The starting design is a 112-residue nanobody directed at a DUF6057 family protein from Bacteroidales. The target sequence may represent a single domain of that protein.

Target sequence: MLNLGPELSYLCDRDSTNRMAFEYLMSNLILSNQITRFAENLGRIRNFAYPSLPRLYEEALYSYKLGVDDETFQALGFTISQETEKRFRNYYILYQHKELKKLKEQFGDTFWYYLHFLSPYGNKIIDK

Starting nanobody: EVQLVESGGGLVQAGGSLRLSCVASGITLRRPPNAWYRQPPGNERDWVATIEGDDTDYADSVKGRFTVSRDNAKNTLYLQMNSLEPEDTATYYCWDFVMNIWGQGTLVTVSS

Folding the sequences together gives this model.
Amino acid sequence: MLNLGPELSYLCDRDSTNRMAFEYLMSNLILSNQITRFAENLGRIRNFAYPSLPRLYEEALYSYKLGVDDETFQALGFTISQETEKRFRNYYILYQHKELKKLKEQFGDTFWYYLHFLSPYGNKIIDK
Amino acid sequence: EVQLVESGGGLVQAGGSLRLSCVASGITLRRPPNAWYRQPPGNERDWVATIEGDDTDYADSVKGRFTVSRDNAKNTLYLQMNSLEPEDTATYYCWDFVMNIWGQGTLVTVSS
Repeated sequence: MLNLGPELSYLCDRDSTNRMAFEYLMSNLILSNQITRFAENLGRIRNFAYPSLPRLYEEALYSYKLGVDDETFQALGFTISQETEKRFRNYYILYQHKELKKLKEQFGDTFWYYLHFLSPYGNKIIDK
Repeated sequence: EVQLVESGGGLVQAGGSLRLSCVASGITLRRPPNAWYRQPPGNERDWVATIEGDDTDYADSVKGRFTVSRDNAKNTLYLQMNSLEPEDTATYYCWDFVMNIWGQGTLVTVSS
């Protein structure tokens, strides 16, 4: 897979108003499972008039939060909504109980489902 | 970059003990569920043990013999394996639920 992250980062650095470069950068990082780099670049969103974090960005950001200490996450200056926390908890419950059909039906459009079941960069042997 | 690296595998006689380690980088293990799986030669990957916070759970085949634990200061997950049997021969993998990341595995061979 092509790693377009450095090229897209360069475009964002040269023109902080380039919304297309920013959105392609973030999508590339999410889909290639580069969550640390996603979080490092999320601050660029403040250059644009987003009314709130897009849902997929917040889902990926929550996965980042769970994998770092509280000080590291707080330094980013973002908060996670209670709705996203509740949705992840419900996702985890269905996953634990092996409710795979419900998991796909209710959460199949989430970053978490993509990461566990669809991503070519993750191990797809999760459970039988 | 997020990585999990297992170590501590080797050859051991039946009845023996081994302690496996899984060192994480790029993620902190203290919050999300983590697990050990194993893949016997020619077979599918089987669940062994899970730790989430302080809660642990084990496959029936290893209860009482294996203990999963975590050292937050070292960002390391452990699997203490006692009373090893030849059926425990497998490549052992650690796994992180949140990021769906596996280590490369460490081979344990238990001789009769």

Residues are numbered sequentially along each chain, not by an antibody scheme. All structures and binding effects described here are computed predictions, not experimental findings.

The nanobody sits on a largely helical surface and makes much of its contact through CDR3. Its F97 nestles among target F88, Y91, Y92, Y95 and H116, with a backbone hydrogen bond to H116. Nearby, binder W95 meets target Y95, V98 meets S63 and L66, and M99 meets I35, while N100 hydrogen-bonds to the backbone of target L115.

In CDR1, I27 rests against target G67, R31 forms a salt bridge with target D70, and P33 touches target Y92, which also hydrogen-bonds to E52 of CDR2. Framework residues E44 and W102 reach target K128 and N123, respectively. Each candidate is made from, and compared with, the working design, meaning the best one so far.

## Candidate 1: I27R and T28V

With these two CDR1 mutations, predicted affinity is higher. The pose shifts, and where I27 lay against target G67, the arginine reaches T36 and forms a salt bridge with E40, though it also approaches the like charge of R37. Position 28 makes only glancing contacts before and after, and binder R30 gains contact with target V68. The salt bridge may help, but neither mutation can be credited separately. Both enter the working design.

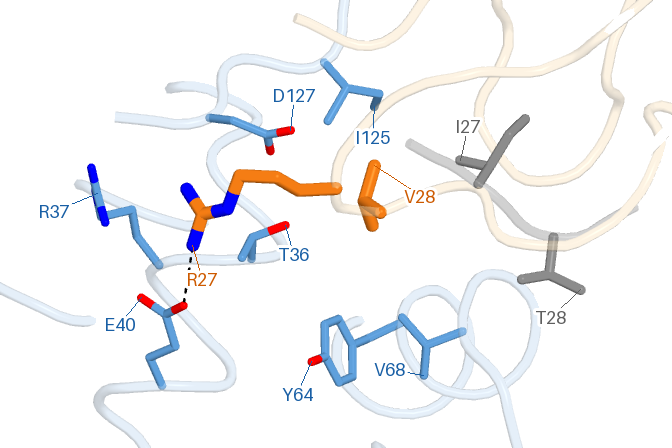
I27R and T28V near target T36, R37, E40 and V68, with the old binder laid onto the new pose, old side chains in gray, new ones in orange and target residues in blue. In every panel, a dashed line is a polar contact in that particular model; only those that persist from model to model count as bonds in the text.

## Candidate 2: L29S

L29S, also in CDR1, ranks worse. The leucine only grazes target G67, while the serine, in a different pose, grazes I126 and D127. So little direct contact is at stake that the leucine may matter more for shaping the loop than for touching the target.

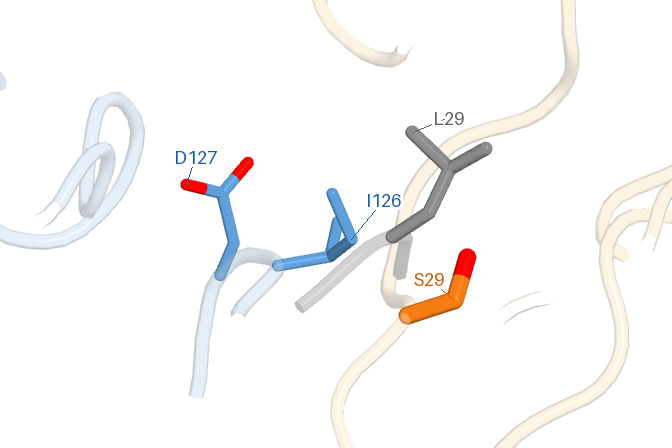
L29S beside target I126 and D127, with the old binder laid onto the new pose.

## Candidate 3: R30Q and F97D

This pairing of a CDR1 and a CDR3 mutation underperforms badly in silico. No reliable pose emerges, so there are no new contacts to read. Beforehand, R30 touches target V68 and shares a backbone hydrogen bond with G67, while F97 fills the target's aromatic pocket. Burying a charged aspartate there would probably be costly, although this candidate cannot separate the two effects.

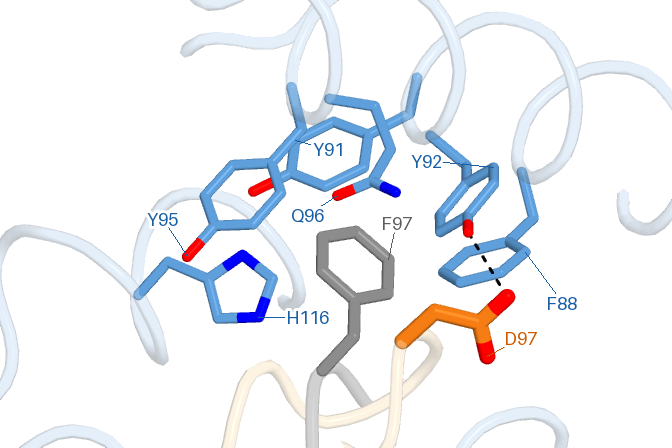
F97D with target F88, Y91, Y92, Y95 and H116.

## Candidate 4: E52Y

Predicted affinity is much lower with E52Y in CDR2. The glutamate lies against target Y92, whereas the tyrosine hydrogen-bonds to Y62 and touches F88. The pose shifts, bringing binder W47 to target Q96 and binder T50 to Y92. These new contacts do not explain the drop, though the bulky ring may be pushing the nanobody into a less favorable position.

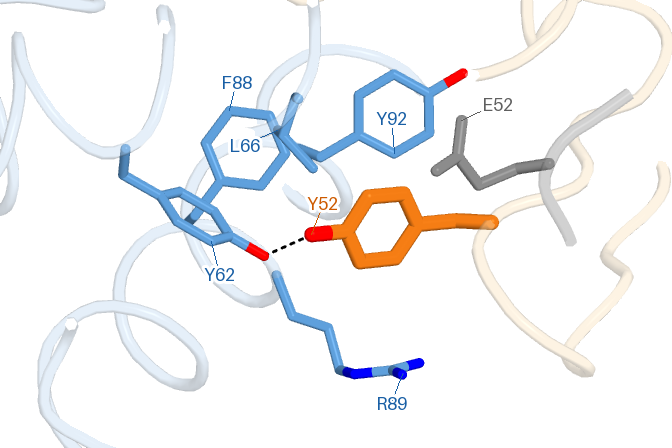
E52Y among target Y62, F88, R89 and Y92.

## Candidate 5: F97S

On its own, the CDR3 mutation F97S ranks far worse. The phenylalanine contacts target F88, Y91, Y92, Y95 and H116, but with serine the nanobody cannot be placed with confidence. A small polar side chain would leave this pocket mostly empty. Losing the ring is enough for a large setback even with binder R30 intact.

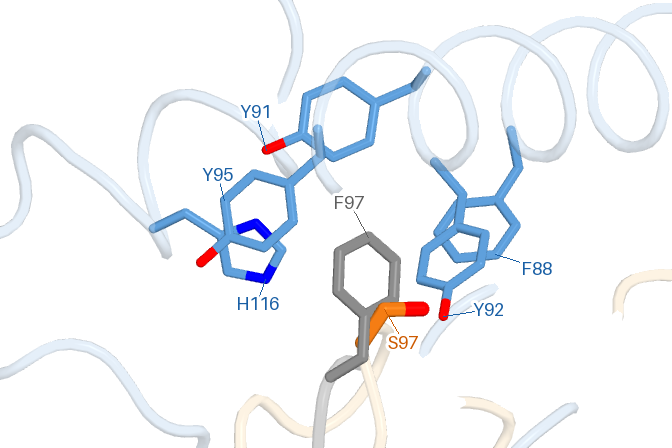
F97S with target F88, Y91, Y92, Y95 and H116.

## Candidate 6: N100G

N100G in CDR3 brings a steep fall in predicted affinity, and the modelled pose becomes uncertain. In the working design, the asparagine hydrogen-bonds to the backbone of target L115 and to N123, and leans against H116. Glycine removes the amide side chain and makes the backbone more flexible, and either change could unsettle the loop that carries F97.

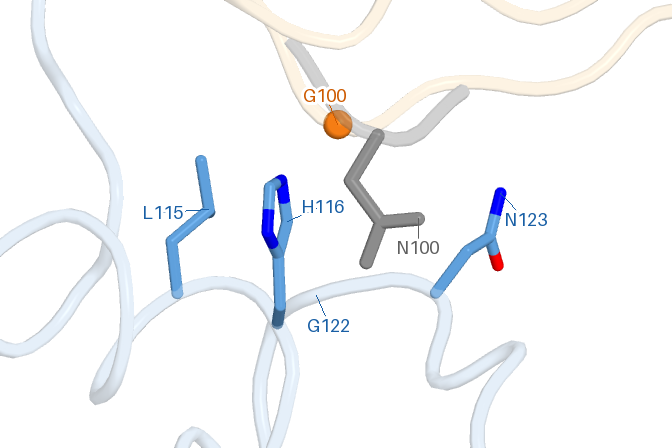
N100G near target L115, H116, G122 and N123.

## Candidate 7: L29Q

The CDR1 mutation L29Q underperforms in silico. The pose is different, and the glutamine lies against target I125 and D127 in place of leucine's faint touch on G67. More direct contact does not help here. Since glutamine is much closer to leucine in size than serine is, the loss of hydrophobic character may matter more than the loss of bulk.

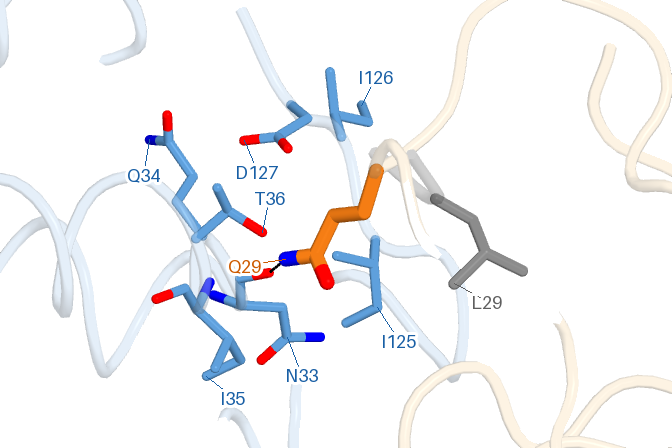
L29Q near target I125, I126 and D127, with the old binder laid onto the new pose.

## Candidate 8: I101Y

Predicted affinity is lower for I101Y in CDR3. Isoleucine fits against target N123 and K124, while tyrosine only brushes N123. The larger residue makes less contact, suggesting that a compact, branched side chain suits this spot better than a long, flat ring.

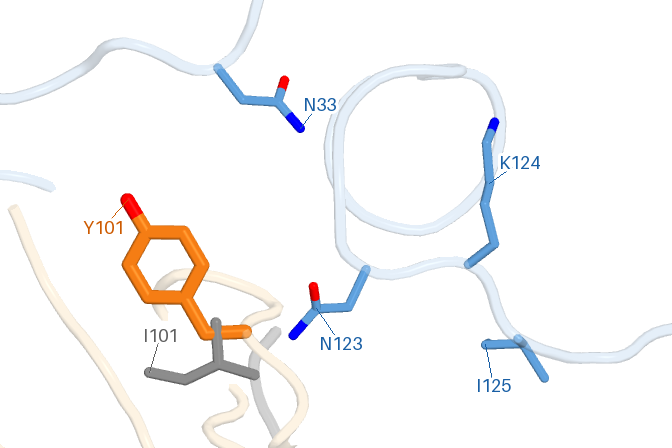
I101Y beside target N123, K124 and I125.

## Candidate 9: L29T

With L29T in CDR1, the design ranks worse. Threonine meets target I125, away from leucine's light contact with G67, and the pose shifts. Binder W95 gains target Y92, and F97 gains L66 and W112. However, binder R27 loses its salt bridge to target E40, along with its proximity to R37, and R30 loses its backbone bond to G67. Serine, glutamine and threonine all move the pose and all fall short, consistent with a hydrophobic L29 supporting the loop's shape.

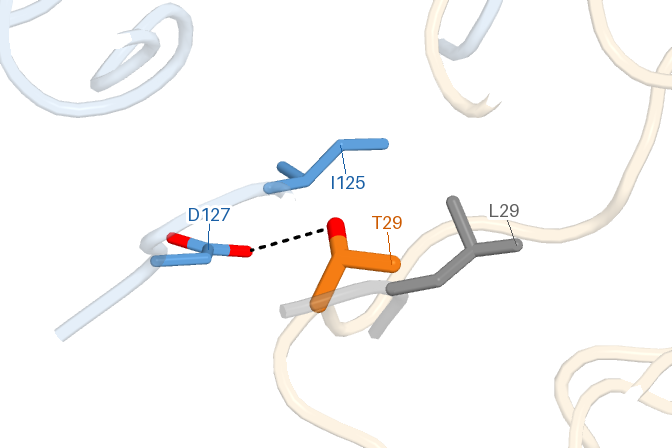
L29T near target I125 and D127, with the old binder laid onto the new pose.

## Candidate 10: N34L

N34L, in CDR1, outperforms the working design in silico. Neither residue makes lasting contact with the target, so the effect is probably indirect, perhaps through packing within the nanobody. As the pose shifts, binder R27 leaves target E40 and R37 for G67. Binder V28 takes over from R30 the backbone hydrogen bond to G67 and settles against V68. The improvement comes despite the loss of the E40 salt bridge, and N34L is carried forward.

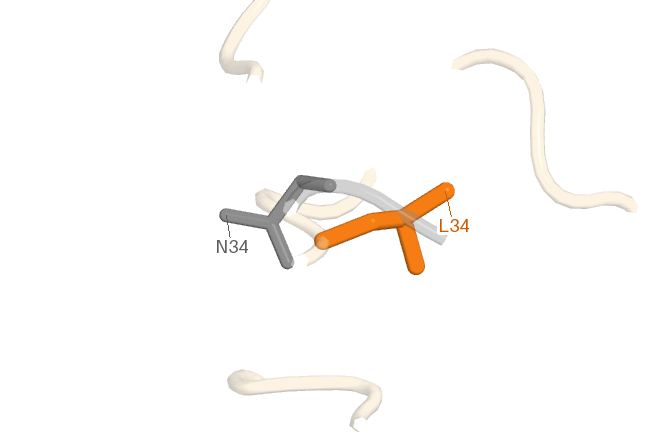
N34L, with no target residue close enough to be drawn.

## Candidate 11: P32L

Predicted affinity is higher again with P32L in CDR1. Proline scarcely reaches target L66, whereas leucine sits against both L66 and G67. The longer nonpolar side chain plausibly fills a gap, meeting another leucine and the backbone that glycine leaves exposed. P32L joins the working design.

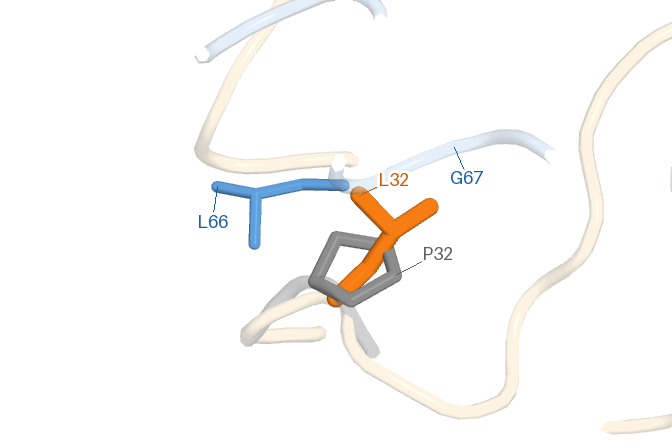
P32L with target L66 and G67.

## Candidate 12: P33I and D57E

Together, P33I in CDR1 and D57E in CDR2 rank worse. Isoleucine keeps proline's contact with target Y92 and adds F88, while position 57 goes from no stable contact to a light touch on target Q96. Meanwhile, binder E52 loses Y92 and V98 loses F88. The isoleucine may be crowding its neighbors, but neither mutation is tested alone.

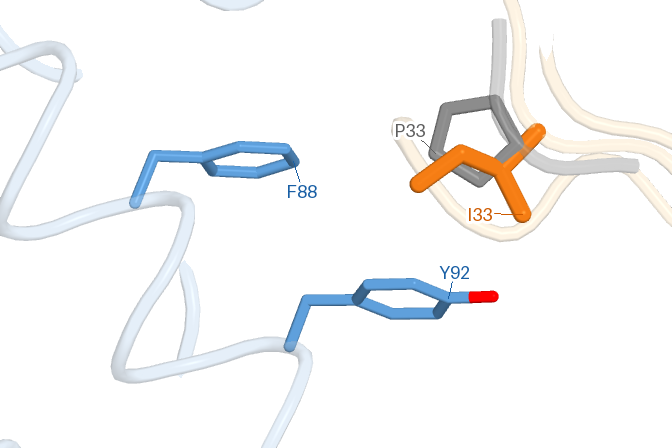
P33I beside target F88 and Y92.

## Candidate 13: F97M

The CDR3 mutation F97M underperforms by a wide margin in silico. Methionine retains target F88, Y92 and the backbone hydrogen bond to H116, but gives up the packing against Y91, Y95 and H116. The pose shifts, so that binder M99 loses target L115 and N100 loses its hydrogen bonds to L115 and N123. New polar links from binder E44, R45 and D46 to target K98 do not compensate. Hydrophobicity alone seems insufficient, and the pocket appears to favor a broad, rigid aromatic ring.

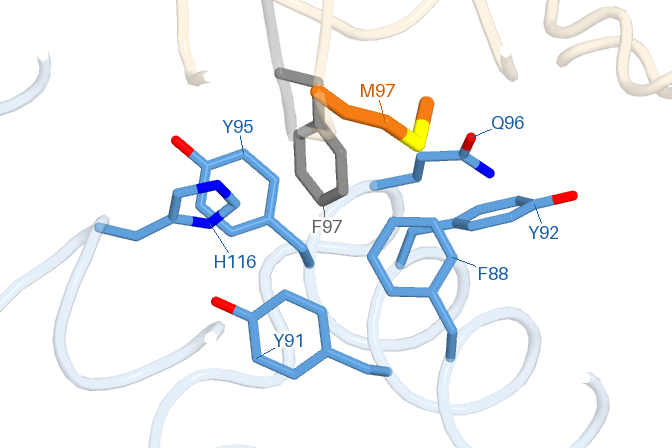
F97M among target F88, Y91, Y92, Y95 and H116.

## Candidate 14: R30K

R30K in CDR1 leaves predicted affinity essentially unchanged. At this stage the arginine has no persistent target contact, and neither does the lysine, so a swap that preserves charge has little to disturb. Binder N100 loses its hydrogen bond to target N123 without evident cost. The working design keeps R30.

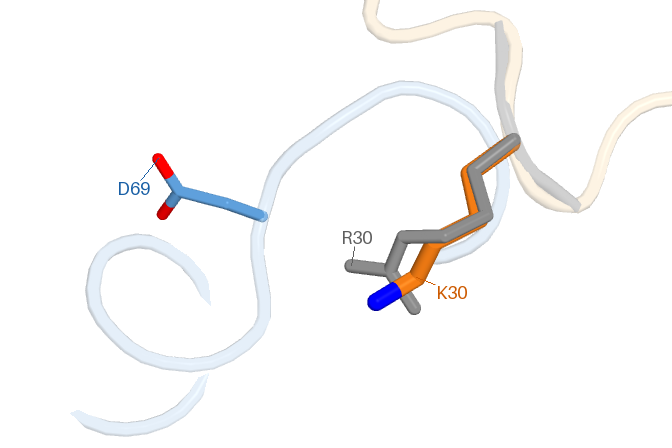
R30K near target D69.

## Candidate 15: M99H

M99H in CDR3 ranks about level with the working design. Methionine's nonpolar contacts with target I35 and L115 give way to a backbone hydrogen bond to N33, a hydrogen bond to the backbone of S63, and packing against S63. Binder N100 gains contact with target L115 but loses its bond to N123, and W102 gains target I125. The gains and losses appear to balance, and M99 stays.

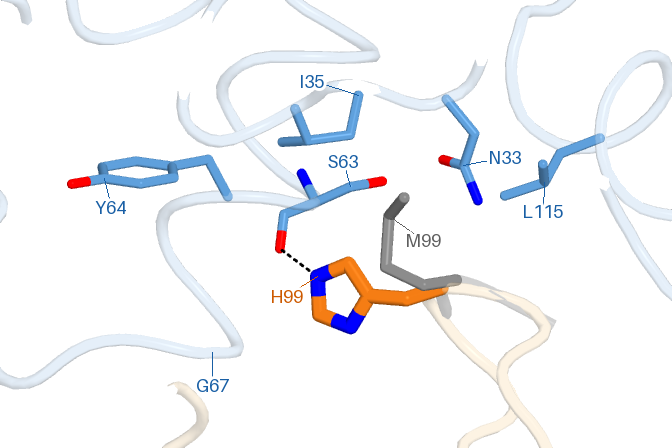
M99H among target N33, I35, S63 and L115.

## Candidate 16: R27I

R27I restores the starting residue in CDR1 and performs about the same in silico. The arginine now only skims target I35, S63 and G67, while isoleucine rests against G67. Binder V98 loses target F88, M99 loses L115, and N100 loses its bond to N123. Arginine thus offers no clear advantage in this background, whatever it contributed in the earlier pose. With no improvement from the reversal, R27 is retained.

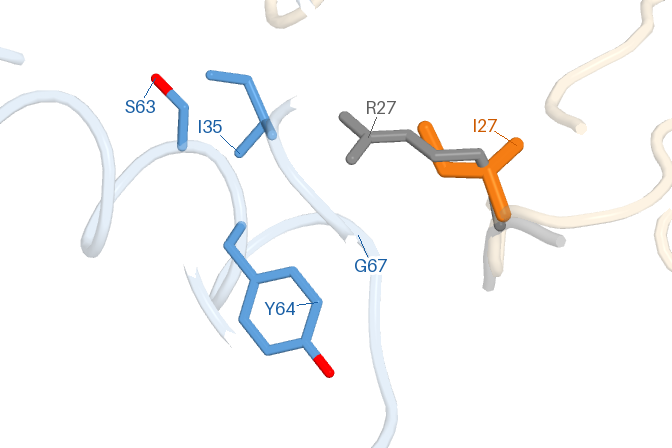
R27I near target I35, S63 and G67.

## The final design

The best design overall is candidate 11, which carries I27R, T28V, P32L and N34L, all in CDR1. It ranks far better than the starting nanobody, and its interface is predicted with confidence.

Final nanobody: EVQLVESGGGLVQAGGSLRLSCVASGRVLRRLPLAWYRQPPGNERDWVATIEGDDTDYADSVKGRFTVSRDNAKNTLYLQMNSLEPEDTATYYCWDFVMNIWGQGTLVTVSS

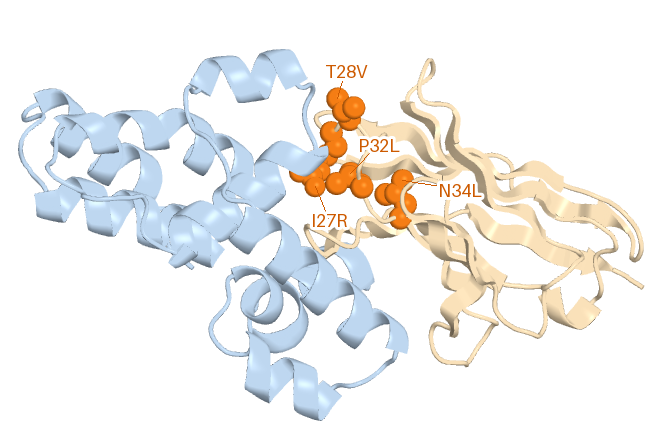
The whole final complex, with the target in pale blue, the binder in pale orange and the side chains that differ from the start as orange spheres.

## What this target wants

Above all, the predictions favor phenylalanine at binder position 97, filling the pocket of target F88, Y91, Y92, Y95 and H116. Around it, W95, V98 and M99 supply nonpolar contact, although histidine is tolerated at 99. N100 provides a hydrogen-bonding amide. Its bond to the backbone of target L115 may be the more important one, since the bond to N123 can disappear with little effect.

Along the target stretch from L66 to D70, the favored design offers leucine at 32, a backbone hydrogen bond from V28 to G67, and a positive R31 opposite D70. In CDR2, the acidic E52 lies against target Y92 and, in the final model, forms a salt bridge with R89. Leucines at binder positions 29 and 34 are favored despite little or no direct contact, probably because they shape CDR1. Positions 27 and 30 tolerate isoleucine and lysine, respectively.

The predictions argue against small, polar or flexible replacements for F97, glycine at 100, tyrosine at 52 or 101, and polar residues at 29. They also counsel caution over new contacts that come at the expense of the CDR3 fit in and around the aromatic pocket.